Scientist: This site mixes acidic side chains, exposed backbone and a few hydrophobic groups, so a binder must replace the water around polar atoms while fitting against greasy ones. The target is a dinitrogenase iron-molybdenum cofactor biosynthesis domain-containing protein from Nautiliaceae, and the binder is an antibody Fv, numbered sequentially along each chain.

The target is: MKTILLVKDGELADYPADILVDGEVRKSYNLEFECEKTGAEMVVGRSMPSMMIKKLRDNGIIFVKLNSIDELEGLEIDVNLPDEFRNKRGWKCGKKGF

The starting antibody is: VH: QVQLQQSGADLVRPGASVKLSCTASGFTVSKRYMHWVKQRPEQGLEWIGRIHPKKGDIKYAPKFQDKATLTADTSSNTAYLQLSSLTSEDTAVYYCGRSSYFDSWGQGTTLTVSS VL: DIVMTQSQKLMSTSVGDRVSITCKASQIVKFYLAWYQQKPGQSPKPLIYLAYLQHTGVPDRFTGSGSGTDFTLTINNVQSDDLADYFCLQTRSDPYTFGAGTKLELK

Here is the predicted structure of the unmutated complex.
Amino acid sequence: MKTILLVKDGELADYPADILVDGEVRKSYNLEFECEKTGAEMVVGRSMPSMMIKKLRDNGIIFVKLNSIDELEGLEIDVNLPDEFRNKRGWKCGKKGF
Amino acid sequence: QVQLQQSGADLVRPGASVKLSCTASGFTVSKRYMHWVKQRPEQGLEWIGRIHPKKGDIKYAPKFQDKATLTADTSSNTAYLQLSSLTSEDTAVYYCGRSSYFDSWGQGTTLTVSS
Amino acid sequence: DIVMTQSQKLMSTSVGDRVSITCKASQIVKFYLAWYQQKPGQSPKPLIYLAYLQHTGVPDRFTGSGSGTDFTLTINNVQSDDLADYFCLQTRSDPYTFGAGTKLELK
């Protein structure tokens, strides 16, 4: 299932936001059109207005609310994260080093 | 409201071809993935494939690669399943569906291949 | 191909009971699993998608759980309208594959 992420500054964001799709971040002026263009059937973000969620659902597009990028990995959501998203929170071994 | 209206029941002879239709209302077929499923009592539900007309993305299950052809017509907002070289094994109910999780299903088309 | 196994072909229950229908994948499917209800002569109706999320209009007594390969559809407070066939579907890998179904019937 092709997935679009709502993103800001290397993290999940509230709608409206830039999008991450196919490993690339870009601006979006029409999320439904981005789903059409990419074939995405799922949008992941921190929040979205209920009317927008309904609009997506009426067009066969699921919204999944997550609080952070870490929850993507915990739920095993398939996305191609750029290195800047991993590097921002994924320093080696956390506090140990490192 | 989203609806998928399929073509009526069809009775065909072995060796023929048939084209089943699935007309959408409440959304634009060319802008979404459309899927097809075959159902038989003893074999259950089998995924045939999907099409995204605008992206030009078409995928078939291996067992249907030489049997099925998926197309769509934007002007009529209709997806099609064509089945070729029909045999008694093609006697089934065929469903169309929207999206990978089938949030909407057509009512089904019964195809009978009479020997 | 990923084989989806519903080990219980038939389950008997009573109105008001709690029923758990299982589905096991031959490979990890993550959360890309859906549940459907089908009654005779009807098309399947969506119940649960992404292993956990209720489809629009589905009563709260239908819940999905599980991860990786082992998934469960739970029906709390079974009602007579819930007597049907129940199928799982994996959408992680092509070809998409369905479970053979579990028929829920009244004792």

Colleague: The structures and binding effects are all computed rather than measured, so they may be mistaken.

Scientist: Heavy-chain Tyr33, in CDR-H1, rests on target Gly39. Is Y33I deleterious to binding?

Colleague: No, it is predicted to be neutral, so the starting design remains the current lead. Isoleucine leans on target Glu41 instead, apparently an even trade.

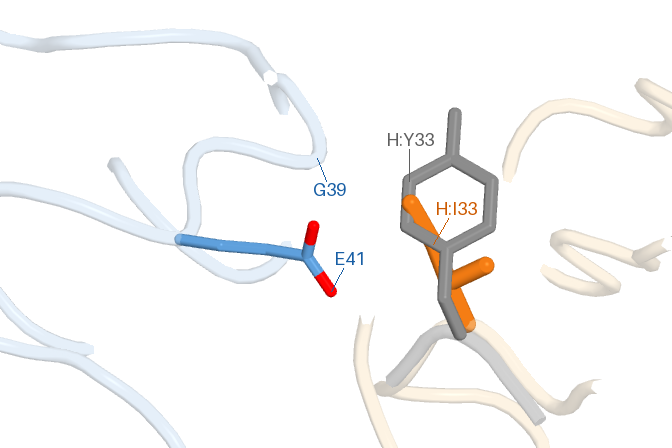
Heavy-chain Y33I near target Gly39 and Glu41, with the old side chain gray, the new one orange and target residues blue. The close-ups each come from a single predicted structure, whose polar contacts are dashed; only those that persist from model to model count as bonds in the text.

Scientist: Heavy-chain Lys31 lies against target Glu36. Would K31R hurt the antibody's grip?

Colleague: Yes, predicted binding weakens. Arginine forms a salt bridge with Glu36, but neighboring heavy-chain Arg32 loses its bridge to target Glu32 and a hydrogen bond to target Asn59, which may outweigh the gain.

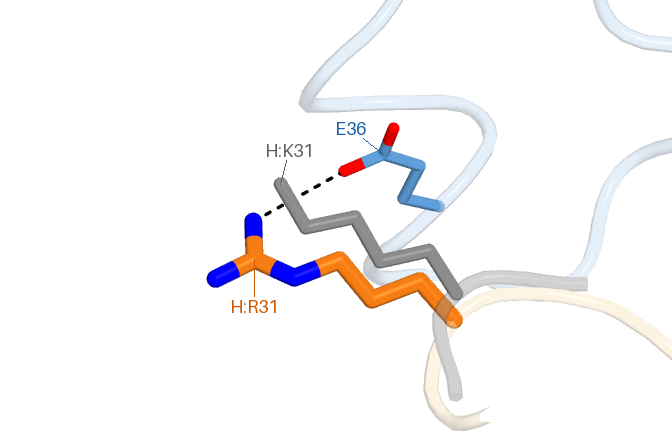
Heavy-chain K31R beside target Glu36.

Scientist: Heavy-chain Asp103, in CDR-H3, only grazes target Arg57 and Gly60. How would D103E change the interaction?

Colleague: It is expected to weaken it. The longer acid settles against Gly60, and the contacts offer no clear explanation.

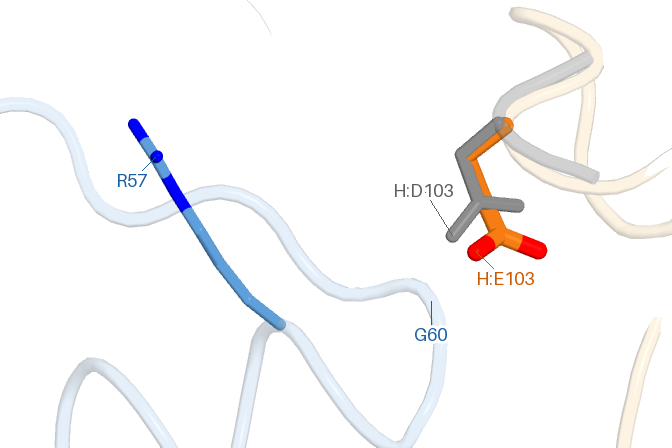
Heavy-chain D103E near target Arg57 and Gly60.

Scientist: Light-chain Phe31, in CDR-L1, touches target Met42 and Ile77. What happens with F31N?

Colleague: Predicted binding improves, and this variant becomes the current lead. Asparagine hydrogen-bonds to the backbone of target Leu75, while its own backbone pairs with that of target Glu76. This stretch seems to reward a polar partner more than a hydrophobic ring.

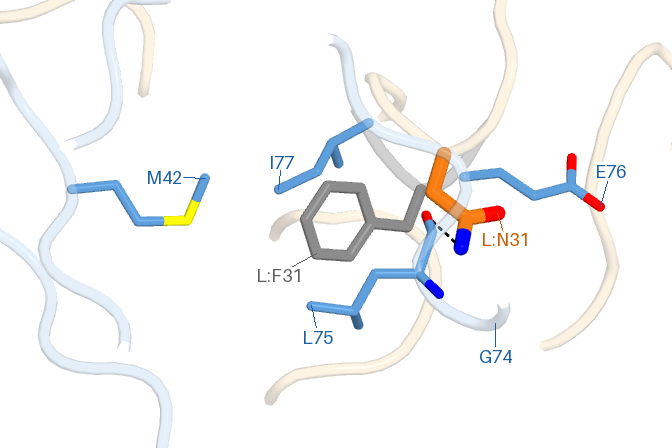
Light-chain F31N among target Met42, Leu75, Glu76 and Ile77.

Scientist: Heavy-chain Val29 has no lasting target contact, while heavy-chain Arg32 lies along target Asn59 and bonds to its backbone. Should V29I with R32N go into affinity maturation?

Colleague: No, the pair is predicted to undermine binding severely. Isoleucine makes no steady contact either, and asparagine keeps the backbone bond but loses the packing. Its shorter reach may matter, though the two effects cannot be separated.

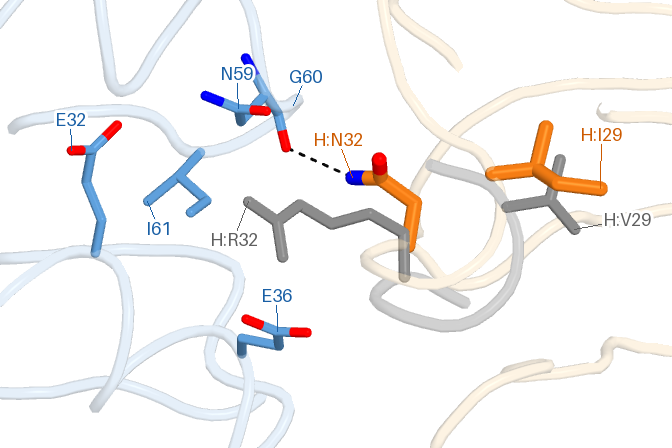
Heavy-chain V29I and R32N with target Glu32, Asn59 and Ile61.

Scientist: Heavy-chain Ser99, in CDR-H3, now just brushes target Glu41 and Gly60. Evaluate the effect of S99H on affinity.

Colleague: No discernible effect is predicted, so serine stays. Histidine contacts both residues and bonds to the Gly60 backbone, but heavy-chain Arg32 and Arg98 each lose a bond to the target backbone. Gains and losses plausibly cancel.

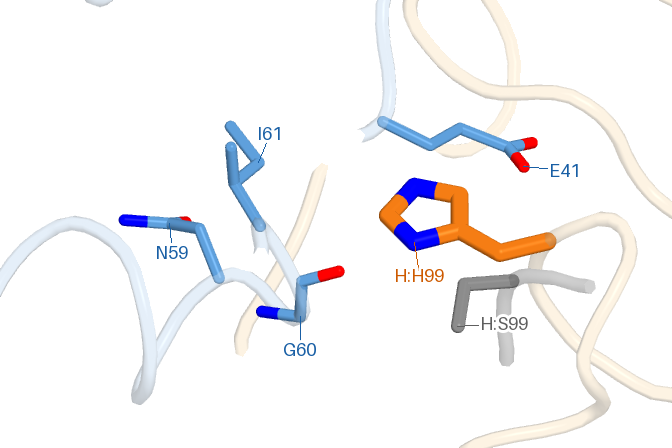
Heavy-chain S99H near target Glu41 and Gly60.

Scientist: Is S99R, at that same lightly engaged heavy-chain serine, deleterious?

Colleague: Yes, strongly so in the prediction. No reliable binding arrangement emerges. Arginine may be too long for this spot, but there are no contacts to confirm that.

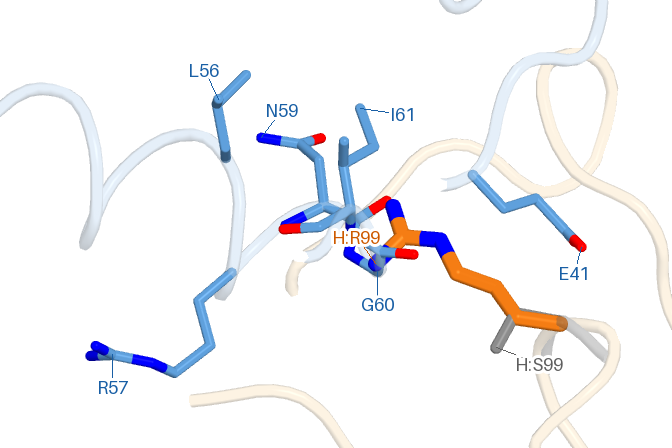
Heavy-chain S99R overlaid on the current lead's pose, near target Glu41, Arg57 and Gly60.

Scientist: Heavy-chain Tyr33 still rests on target Gly39. Would Y33S hurt the grip?

Colleague: Yes, modelled binding weakens. Serine leaves Gly39 and scarcely reaches target Glu41. Since isoleucine is tolerated, the position probably needs some bulk, though not necessarily a ring.

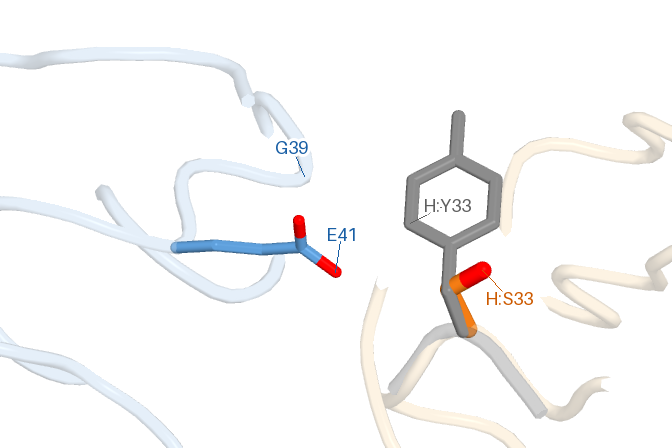
Heavy-chain Y33S near target Gly39 and Glu41.

Scientist: Heavy-chain Arg98 bonds to the backbone of target Arg57 and Asp58 and lies against Asn59 and Gly60. Light-chain Tyr52 touches target Leu75. How would heavy-chain R98Y with light-chain Y52F change the interaction?

Colleague: They are predicted to weaken it. Phenylalanine keeps the Leu75 contact, while the new tyrosine bonds to the backbone of Asn59 and Gly60 instead. Losing arginine's bonds may be the cost, but neither substitution is tested alone.

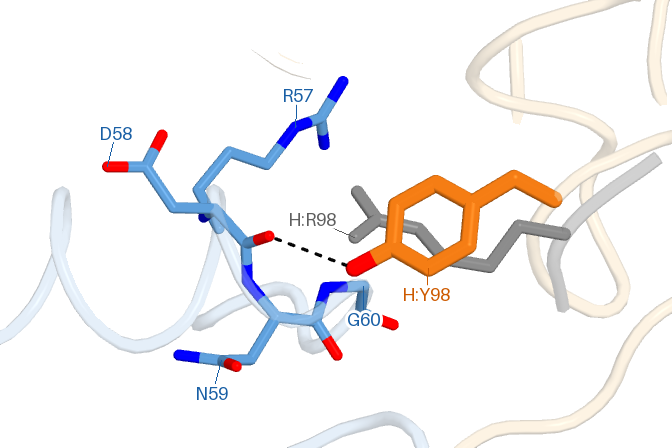
Heavy-chain R98Y beside target Arg57, Asp58, Asn59 and Gly60.

Scientist: Heavy-chain Arg32 holds target Asn59, and heavy-chain Asp103 skims target Arg57 and Gly60. What happens with R32Y and D103L together?

Colleague: Predicted binding deteriorates sharply, with no trustworthy placement on the target. Both substitutions remove a charge, and either could be responsible.

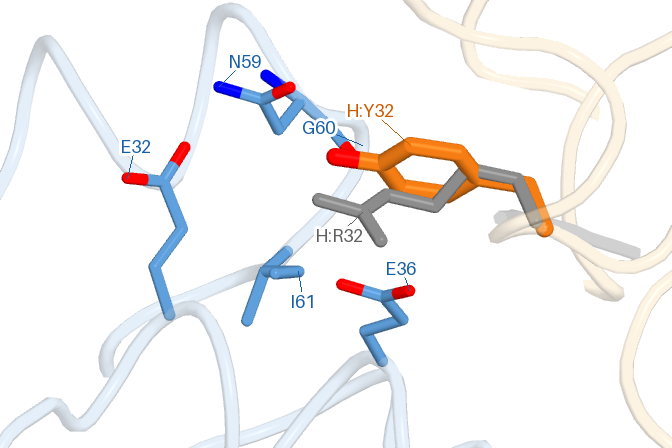
Heavy-chain R32Y overlaid on the current lead's pose, near target Glu32, Glu36 and Asn59.

Scientist: Light-chain Tyr32 sits against target Met1, Ile77 and Asp78, bonding to the Asp78 backbone. Should Y32F go forward?

Colleague: No, it greatly undermines computed binding. Without the hydroxyl, that bond disappears and the ring hardly meets the target. Light-chain Asn31 also loses its backbone pairing with target Glu76, suggesting that the hydroxyl anchors this part of CDR-L1.

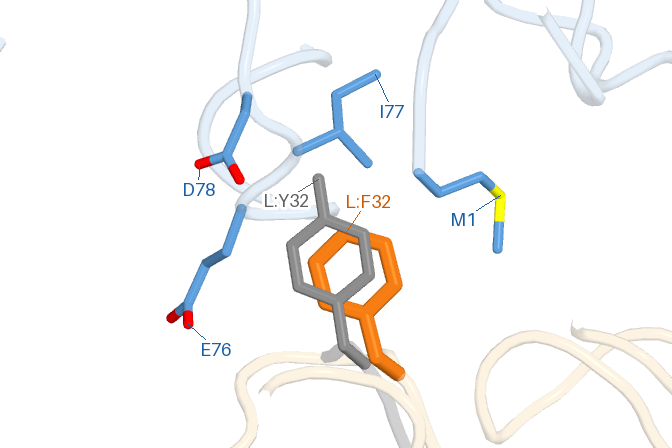
Light-chain Y32F among target Met1, Glu76, Ile77 and Asp78.

Scientist: Evaluate heavy-chain R98K, replacing the CDR-H3 arginine that spans target Arg57 through Gly60.

Colleague: Predicted affinity decreases. Lysine preserves the charge and backbone bonds but loses the packing against target Asn59 and Gly60. Arginine's broad, flat end probably supplies a combination that neither lysine nor tyrosine reproduces.

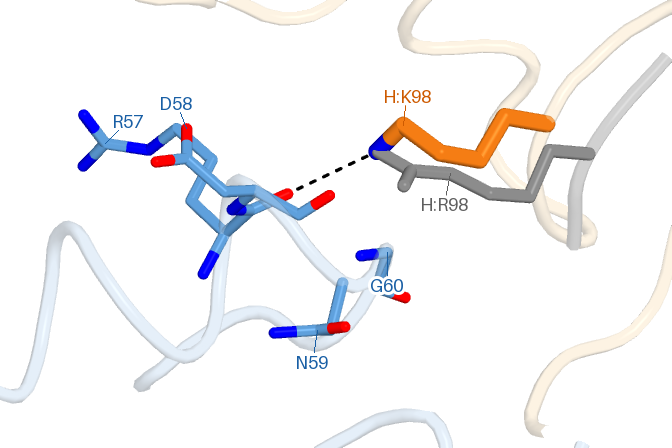
Heavy-chain R98K beside target Arg57, Asp58, Asn59 and Gly60.

Scientist: Heavy-chain Phe27 grazes target Asp58 and Asn59, and heavy-chain Tyr33 covers target Gly39. How would F27R with Y33H change the interaction?

Colleague: They are expected to weaken it greatly. Neither new residue keeps steady contact with the target. Lost packing or a disturbed CDR-H1 shape could explain it, and I cannot single out one substitution.

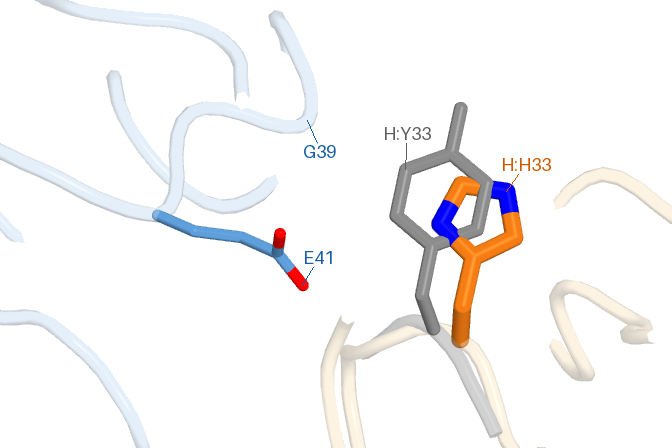
Heavy-chain Y33H near target Gly39 and Glu41.

Scientist: Heavy-chain Ser100 hydrogen-bonds to target Glu41 through both backbone and side chain. What happens with S100K?

Colleague: Modelled binding falls steeply, and no dependable pose emerges. Lysine offers the opposite charge to glutamate, but probably cannot match the close fit of a small hydroxyl.

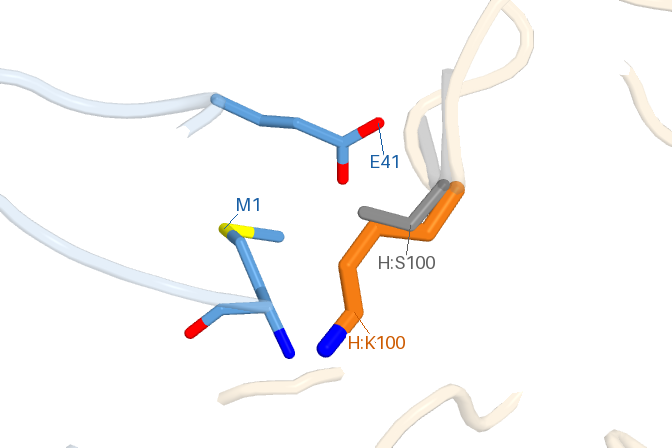
Heavy-chain S100K overlaid on the current lead's pose, near target Met1 and Glu41.

Scientist: Heavy-chain Lys54, in CDR-H2, forms a salt bridge with target Glu36, and heavy-chain Tyr33 meets target Gly39. Should Y33I with K54H go forward?

Colleague: Yes, the pair boosts predicted binding and joins light-chain F31N in the current lead. Isoleucine keeps the Gly39 contact, while histidine hydrogen-bonds to Glu36 and nestles against target Phe33, Glu36 and Lys37. Broader coverage of that helix is a plausible reason, since Y33I alone is neutral, albeit in the starting design.

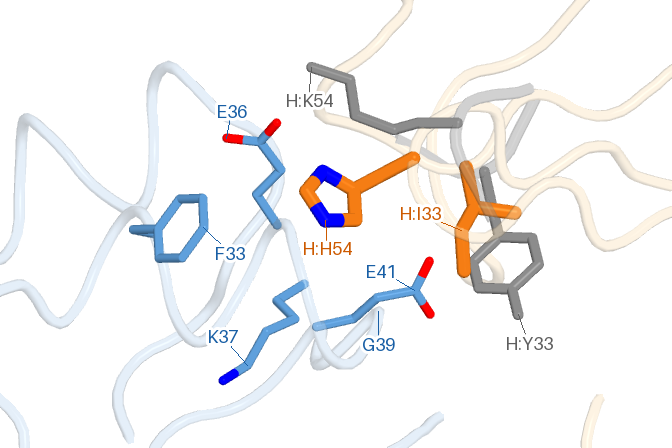
Heavy-chain Y33I and K54H with target Phe33, Glu36, Lys37 and Gly39.

Scientist: In this lead, heavy-chain Ser99 bonds to the backbone of target Gly60. Evaluate S99T.

Colleague: Computed affinity increases, so the current lead takes on S99T. Threonine gives up that bond but fits against target Glu41 and Gly60. Its extra methyl may fill a small space without the disruption that larger histidine or arginine seems to bring.

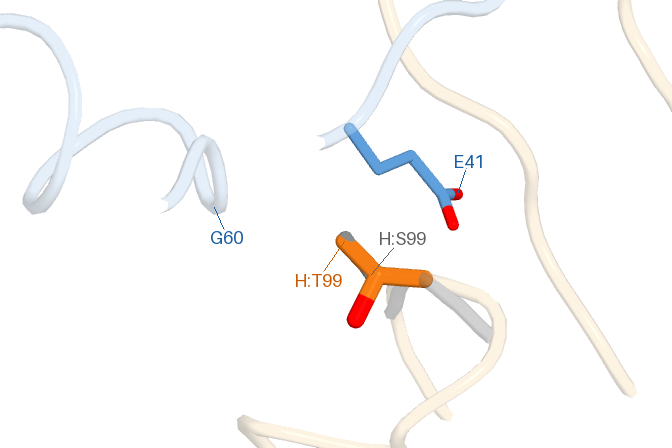
Heavy-chain S99T near target Glu41 and Gly60.

Scientist: Heavy-chain His52, in CDR-H2, bonds to the backbone of target Glu36. Is H52Q deleterious?

Colleague: Yes, the predicted loss is large. Glutamine loses the bond and only skims the surface, while heavy-chain Ile33 and His54 lose contact with target Gly39 and Phe33, respectively. The rigid ring may help position its neighbors.

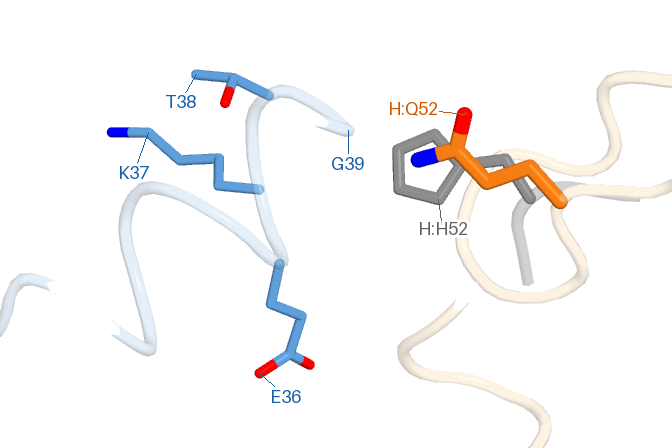
Heavy-chain H52Q beside target Glu36, Thr38 and Gly39.

Scientist: Heavy-chain His54 covers target Phe33, Glu36 and Lys37, and heavy-chain Ser100 holds target Glu41. Would H54Y with S100Y hurt the grip?

Colleague: Yes, modelled binding is far weaker. Heavy-chain Tyr54 loses the Phe33 contact and the Glu36 hydrogen bond. Heavy-chain Tyr100 touches target Met1 and Glu41 but bonds only through its backbone. Heavy-chain His52 also loses its bond, so either bulky ring may be displacing the loops.

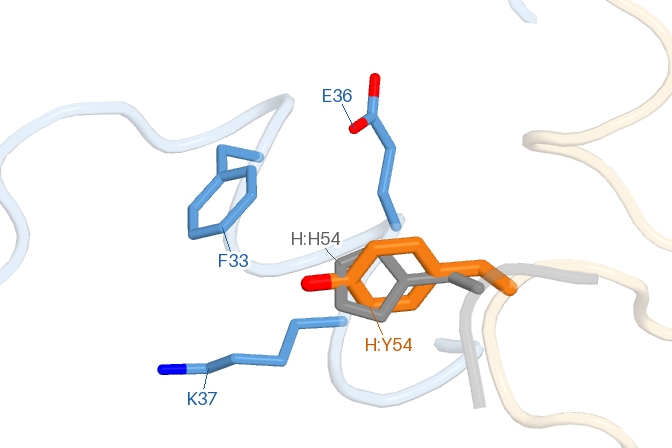
Heavy-chain H54Y beside target Phe33, Glu36 and Lys37.

Scientist: Which design comes out best overall?

Colleague: The one carrying light-chain F31N and heavy-chain Y33I, K54H and S99T. It is predicted to bind far better than the start, with a confidently modelled interface.

Its sequence is: VH: QVQLQQSGADLVRPGASVKLSCTASGFTVSKRIMHWVKQRPEQGLEWIGRIHPHKGDIKYAPKFQDKATLTADTSSNTAYLQLSSLTSEDTAVYYCGRTSYFDSWGQGTTLTVSS VL: DIVMTQSQKLMSTSVGDRVSITCKASQIVKNYLAWYQQKPGQSPKPLIYLAYLQHTGVPDRFTGSGSGTDFTLTINNVQSDDLADYFCLQTRSDPYTFGAGTKLELK

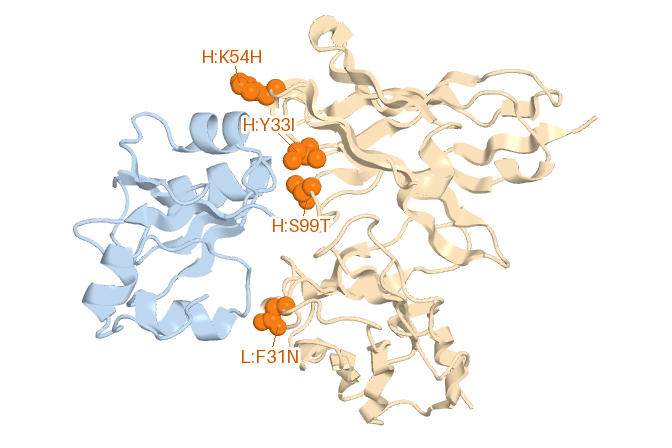
The final complex, with the target pale blue, the antibody pale orange and side chains that differ from the start as orange spheres.

Scientist: So what does this target want from a binder?

Colleague: The predictions favor hydrogen bonds to its exposed backbone, supported by close packing. Light-chain Asn31 and the hydroxyl of light-chain Tyr32 serve the target's Leu75 to Asp78 stretch. Heavy-chain Arg32 and Arg98 hold target Asn59 and Asp58, while heavy-chain His52 and His54 fit the helix around target Glu36. Near target Glu41, the preference is for small hydroxyl residues, heavy-chain Thr99 and Ser100, with isoleucine or tyrosine providing bulk at heavy-chain position 33.

They disfavor long, charged residues at heavy-chain positions 99 and 100, even with an acid nearby. They also caution against seemingly conservative substitutions that remove an anchoring hydroxyl, a histidine ring or arginine's packing surface.